# Editing a nanobody against a DUF488 domain-containing protein

The target was a DUF488 domain-containing protein from Candidatus Bipolaricaulota.

Target sequence: MALRQTYLSMKSKLPPGAETVLVMRGRGNDDLAPAEELFHEFSELKGEFVPGCGYPSAIHYAWEKSDYERRFRSQIRANPRALARLKELADRATTRDIFLICYEGEDKPCHRHLLLEIAQEEFGAIVDPRPFRPAGDPNSP

Starting nanobody, numbered sequentially along the chain: EVQLVESGGGLVQAGESLRLSCAASGSDEDADYMGWYRQPPGKQREGVAAILLSGSTYYAESVKGRFAISKANAKNTVYLQMNSLRPEDTAVYYCKVILYNEQYWGQGTQVTVSS

Structure prediction before any mutation:
Amino acid sequence: MALRQTYLSMKSKLPPGAETVLVMRGRGNDDLAPAEELFHEFSELKGEFVPGCGYPSAIHYAWEKSDYERRFRSQIRANPRALARLKELADRATTRDIFLICYEGEDKPCHRHLLLEIAQEEFGAIVDPRPFRPAGDPNSP
Amino acid sequence: EVQLVESGGGLVQAGESLRLSCAASGSDEDADYMGWYRQPPGKQREGVAAILLSGSTYYAESVKGRFAISKANAKNTVYLQMNSLRPEDTAVYYCKVILYNEQYWGQGTQVTVSS
Repeated sequence: MALRQTYLSMKSKLPPGAETVLVMRGRGNDDLAPAEELFHEFSELKGEFVPGCGYPSAIHYAWEKSDYERRFRSQIRANPRALARLKELADRATTRDIFLICYEGEDKPCHRHLLLEIAQEEFGAIVDPRPFRPAGDPNSP
Repeated sequence: EVQLVESGGGLVQAGESLRLSCAASGSDEDADYMGWYRQPPGKQREGVAAILLSGSTYYAESVKGRFAISKANAKNTVYLQMNSLRPEDTAVYYCKVILYNEQYWGQGTQVTVSS
């Protein structure tokens, strides 16, 4: 049992009893979402992206240009409510899988991965960062 | 899938007003971001105004106090009220919406402000 991660379109394929936590803004866990100023700057930078500029996607470009990783880690560590929420999730994850969920697929940077790292670093949380794979037939439609 | 419909552009004289509107269809989710960009003749596209899911608004400094962004009652629908228009506001205006962390753009609408 661990803190885990996946993305929204995979949510319906999770096993029964898996707990899910939506960590994008406005979905009930805003203390674990990027602050509004970071989200706005990130969104503007995505709109400035020009293909061929040396980044594989608008998201990679905006992530780097906003200094997203440093700013988000600082936000979480400076927010006692965010740390308390992460600790509560880490403690419960010893007895069930808990999936942090946002929109981005596995090929793009996302703050959900940073939350797993912070929980491990701050609280010794048991984390499993690997992509979730449904147990069923991989050739299912 | 997601479709954006823009309206409200045109030719006006300096000091007049226009209201742009944009509606995104094809999603059951509320958009995380709705906003407007503009591309002046011969220049790069620039952000104008944005409204987030929370209702928080952001403006480019050049339009502050003259332009107002607001959500309509209709789902995923945004207005840009442009008052005290100036010739430098002349541009193609584009609606942008972020749904499921994907950005979607309108086709653009021309706004021309004559002096």

All structures and effects on binding described here were computed, not measured.

(1) The first variant combined D30Y in CDR1 with N101W in CDR3. In the starting design, the initial baseline, D30 grazed target R27, while N101 hydrogen-bonded to target K46 and E104 and lay against Y103. When it came to predicted binding, the pair did far worse and was discarded. No reliable complex emerged. Tryptophan may have been too bulky for the site at 101, but the edits could not be judged separately.

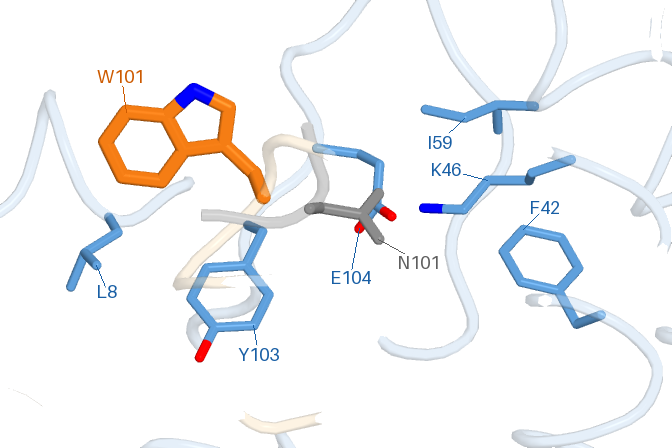
Binder edit N101W, with the old side chain in gray, the new one in orange, and target residues including K46, Y103 and E104 in blue. Dashes in these pictures mark polar contacts in a single prediction; only those that persist from model to model count as bonds in the text.

(2) S54H replaced a CDR2 serine that hydrogen-bonded to target E36. The direction of predicted binding was downward from the baseline, and serine stayed. The histidine rested against target G26 and made no bond to E36, suggesting that a small hydroxyl suited this carboxylate better than a ring did.

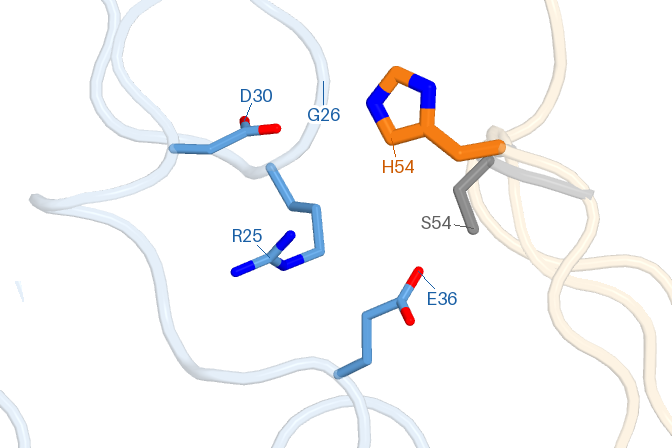
Binder edit S54H with target R25, G26 and E36.

(3) S56A in CDR2 was paired with Y100W in CDR3. S56 had hydrogen-bonded to target E36, and Y100 had leaned on target Y103. Predicted affinity after these edits was reduced, so neither was kept. W100 reached target L8 as well as Y103, but A56, lacking a hydroxyl, only brushed E36. The lost bond may have outweighed the added nonpolar contact, although the tryptophan could also have contributed to the decline.

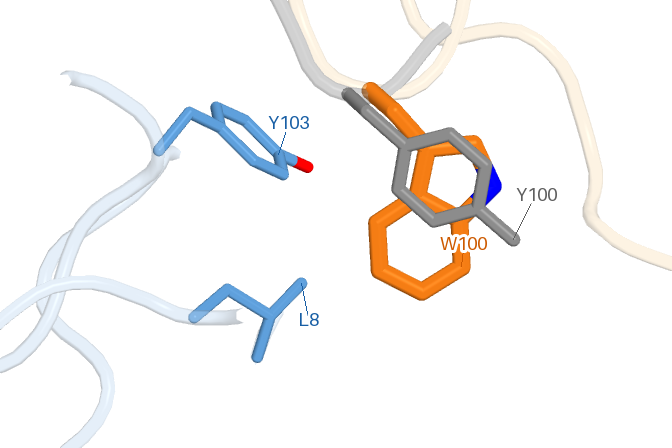
Binder edit Y100W with target L8 and Y103.

(4) D32K reversed a charge in CDR1, and S54E added one in CDR2. D32 had formed a salt bridge with target R27, hydrogen-bonded to Y103 and touched F39; S54 had bonded to target E36. Modelled binding deteriorated sharply, and the baseline stood. The variant could not be placed with confidence. Repulsion was a plausible cause, since the original pose would put lysine near target R27 and glutamate near target E36.

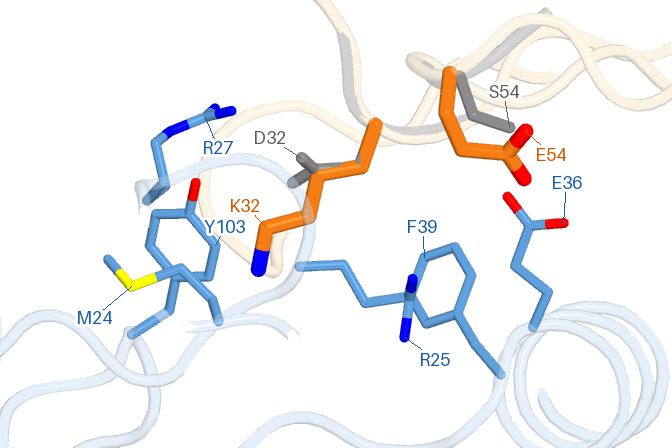
Binder edits D32K and S54E, laid onto the baseline pose, with target R27, E36, F39 and Y103.

(5) Y33L replaced a CDR1 tyrosine that lay against target S43 and hydrogen-bonded to E44. Given this edit, the variant was expected to fall short of the baseline in binding and was set aside. Leucine contacted target F39 instead. Binder K96 gained a hydrogen bond to target S43, but binder W105 lost contact with target G47. This helical surface probably favored a broad aromatic side chain able to donate a hydrogen bond.

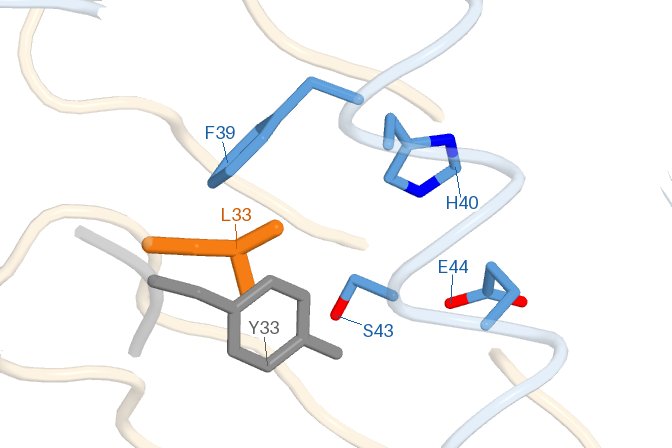
Binder edit Y33L with target F39, H40, S43 and E44.

(6) K96R exchanged one basic residue for another in CDR3, where lysine had hydrogen-bonded to the backbone of target S43. The variant gave a predicted affinity gain and became the baseline. Arginine kept the same bond, while binder Q103 ceased to lie against target K46. These contacts did not explain the improvement.

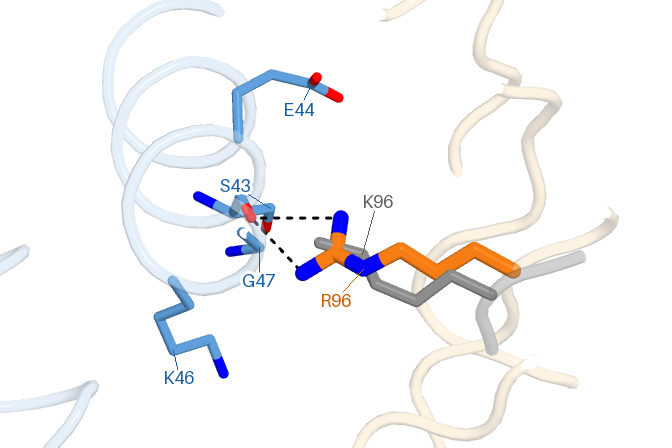
Binder edit K96R with target S43, E44, K46 and G47.

(7) R96Y put an uncharged ring in place of the arginine bonded to the backbone of target S43. As for predicted binding, it got worse, and R96 was retained. Tyrosine bonded to the backbones of target S43 and G47, but binder Y33 and Y37 lost their hydrogen bonds to the target E44 side chain, with Y37 turning to its backbone. That rearrangement, or the loss of positive charge near an acidic residue, may have been responsible.

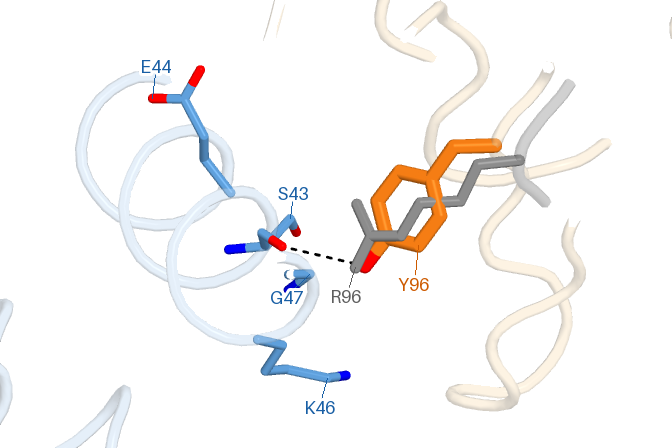
Binder edit R96Y with target S43, E44, K46 and G47.

(8) Y33W and Y58F altered aromatic residues in CDR1 and CDR2. Y33 had contacted target S43 and hydrogen-bonded to E44, and Y58 had rested on target H40. Predicted binding moved upward, and both edits entered the baseline. W33 spanned target F39, H40, S43 and E44, bonding to H40, while F58 met target E36, E37 and H40. In the binder framework, Y37 shifted its bond to the backbone of target E44, and the backbone of binder G47 bonded to target E48. Broader coverage of the helix probably helped, though this variant could not apportion the credit.

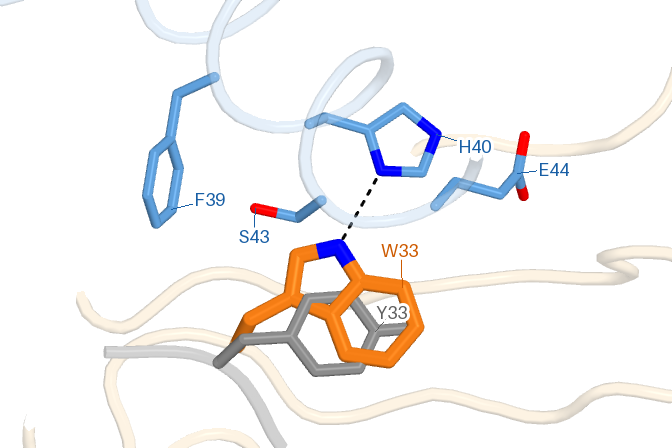
Binder edit Y33W with target F39, H40, S43 and E44.

(9) S56T added a methyl group to a serine that hydrogen-bonded to target E36. Computed affinity after the edit was essentially unchanged, and the baseline kept serine. Threonine made the same bond, consistent with a site that valued the hydroxyl and had room for a little more bulk.

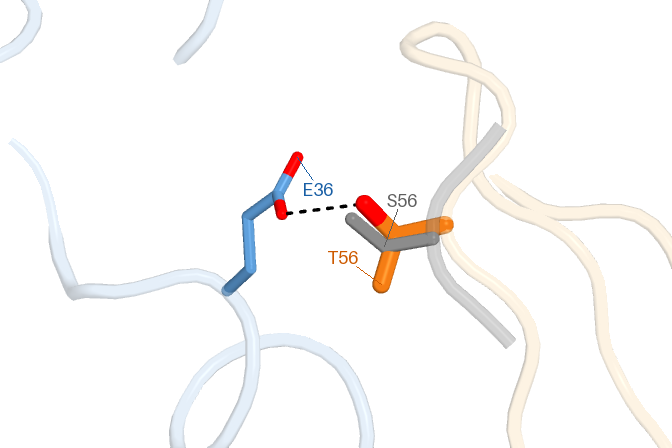
Binder edit S56T with target E36.

(10) D32E lengthened the acidic side chain paired with target R27, and F58N removed the ring lying across target E36, E37 and H40. Predicted binding deteriorated greatly, and both edits were dropped. There was no dependable pose to inspect. The salt bridge may have required the shorter reach of aspartate, the helix may have needed the ring, or both.

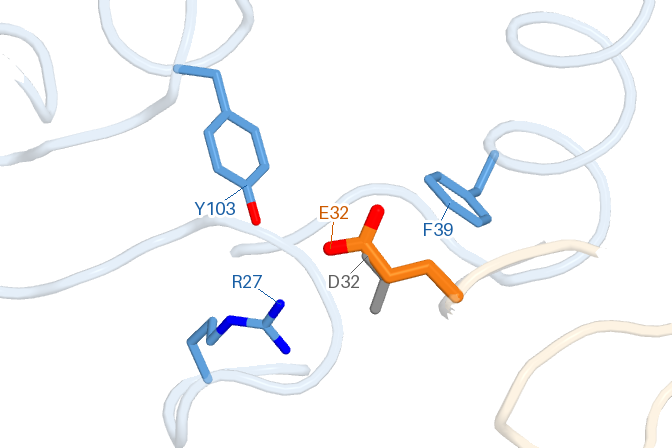
Binder edit D32E, laid onto the baseline pose, with target R27, F39 and Y103.

(11) F58A was combined with N101M. F58 had covered target E36, E37 and H40, while N101 had touched target Y103 and hydrogen-bonded to E104. With these edits, the variant was expected to bind far less well than the baseline and was not kept. Its position on the target was uncertain. As in the previous variant, the ring at 58 was gone, which hinted at its importance, but a second edit clouded each comparison.

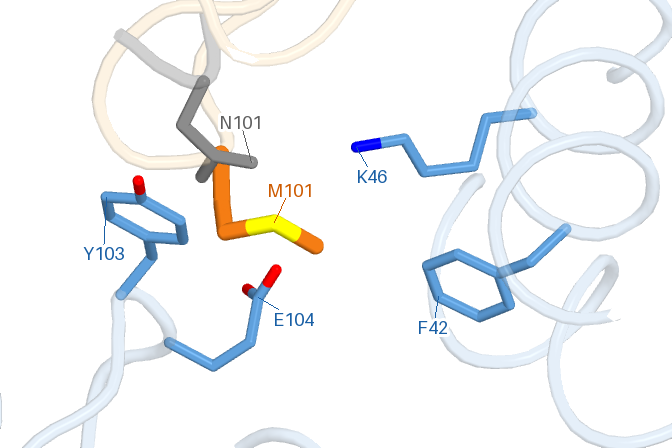
Binder edit N101M with target F42, K46, Y103 and E104.

(12) W33Y was tried together with S56T. W33 had stretched from target F39 to E44 and bonded to H40, and S56 had bonded to target E36. The result was approximate parity in predicted affinity, leaving the baseline in place. Y33 touched target S43 and bonded to E44, and T56 kept the bond to target E36. Since S56T alone had been neutral, tyrosine seemed about as suitable as tryptophan here, pointing indirectly to Y58F as the more useful edit in variant 8.

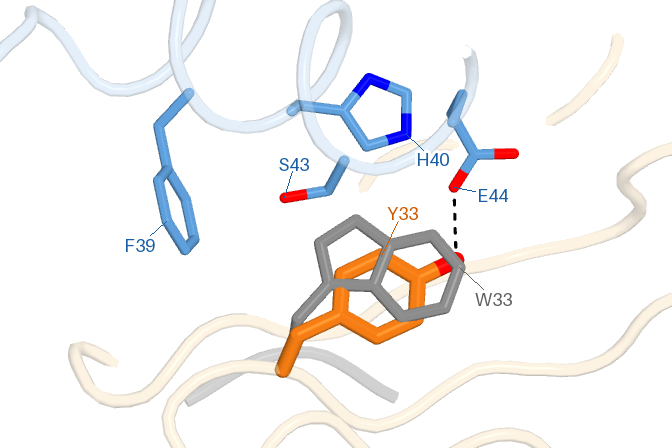
Binder edit W33Y with target F39, H40, S43 and E44.

(13) R96K and N101G both changed CDR3. R96 had bonded to the backbone of target S43, and N101 had contacted target Y103 and bonded to E104. When it came to predicted binding, this pair did better and was carried into the baseline. K96 kept the backbone bond, while G101 only skimmed target K46 and Y103. Binder D32 regained its hydrogen bond to target Y103, and binder Y37 added bonds to the backbones of target S43 and G47. Because arginine had earlier outperformed lysine, glycine was the likelier contributor, perhaps by letting nearby residues settle, but it was not tested alone.

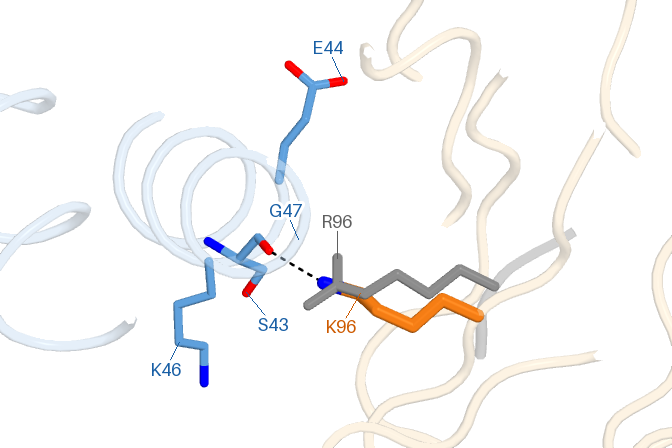
Binder edit R96K with target S43, E44, K46 and G47.

(14) W33Y was next paired with K96L. W33 had covered target F39, H40, S43 and E44, and K96 had bonded to the backbone of target S43. The predicted direction for binding was downward, so the baseline held. Y33 preserved most of the tryptophan's contacts, including the bond to target H40, but L96 found no lasting partner. Binder Y37 lost its bond to target G47, and binder I98 lost contact with target S43. As W33Y had been tolerated before, removal of the charged donor at 96 was the more probable cause.

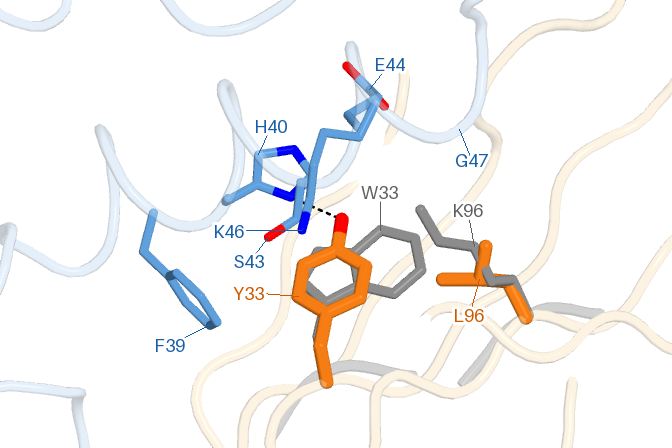
Binder edits W33Y and K96L with target F39, H40, S43, E44 and G47.

(15) S56F placed a phenyl ring where serine had hydrogen-bonded to target E36. Predicted affinity after this edit was greatly reduced, and serine remained. F56 lay against E36 without bonding to it, and binder Y37 lost its bond to the backbone of target G47. Covering a carboxylate with a large nonpolar group while removing one of its partners was probably costly.

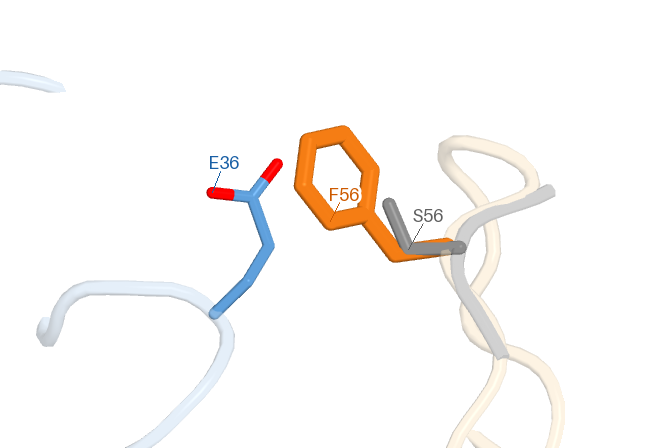
Binder edit S56F with target E36.

(16) L52F and F58Y enlarged two CDR2 side chains. L52 had nestled against target E36 and F39, and F58 against target E36, E37 and H40. Modelled binding deteriorated severely, and neither edit was adopted. No trustworthy pose was obtained. Tyrosine at 58 had been compatible with the starting complex, so crowding by F52 was a reasonable suspicion, although the restored hydroxyl may have added to the loss.

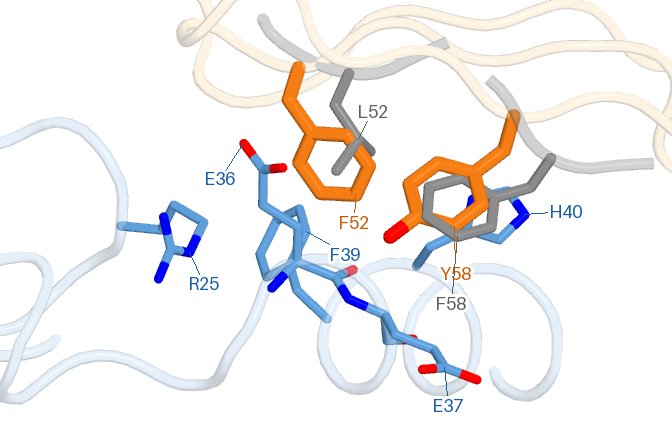
Binder edits L52F and F58Y with target E36, E37, F39 and H40.

The best design was variant 13, which was predicted to bind far better than the start and had a confidently modelled interface. It carried Y33W, Y58F and N101G, position 96 having returned to lysine.

Final sequence: EVQLVESGGGLVQAGESLRLSCAASGSDEDADWMGWYRQPPGKQREGVAAILLSGSTFYAESVKGRFAISKANAKNTVYLQMNSLRPEDTAVYYCKVILYGEQYWGQGTQVTVSS

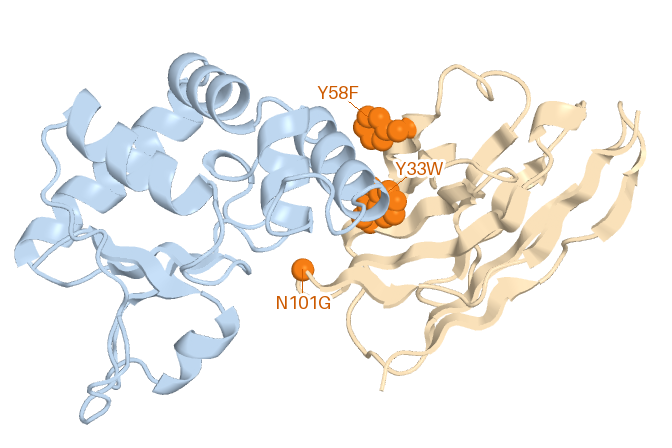
The whole final complex, with the target in pale blue, the binder in pale orange and the side chains that differ from the start as orange spheres.

The predictions favored a binder that covered the target's helical surface from E36 to E48 with aromatic rings and well-placed hydrogen bonds. At binder position 33, tryptophan or tyrosine served, and at 58 phenylalanine appeared preferable. Target E36 was best met by small hydroxyl side chains, serine at 54 and serine or threonine at 56, with binder L52 alongside. Position 96 favored lysine or arginine bonded to the backbone of target S43. Binder framework residues Y37, R45 and W105 contacted the region around target G47, although they were never varied.

At the target's loops, the best design paired binder D32 with target R27 and Y103, rested binder Y100 against Y103, and had glycine at 101. The predictions argued against rings at 54 or 56, leucine at 33 and uncharged residues at 96. Less certainly, because the evidence came from paired edits, they also discouraged changing the charge or length of D32, removing the ring at 58, and adding bulk at 52 or 101.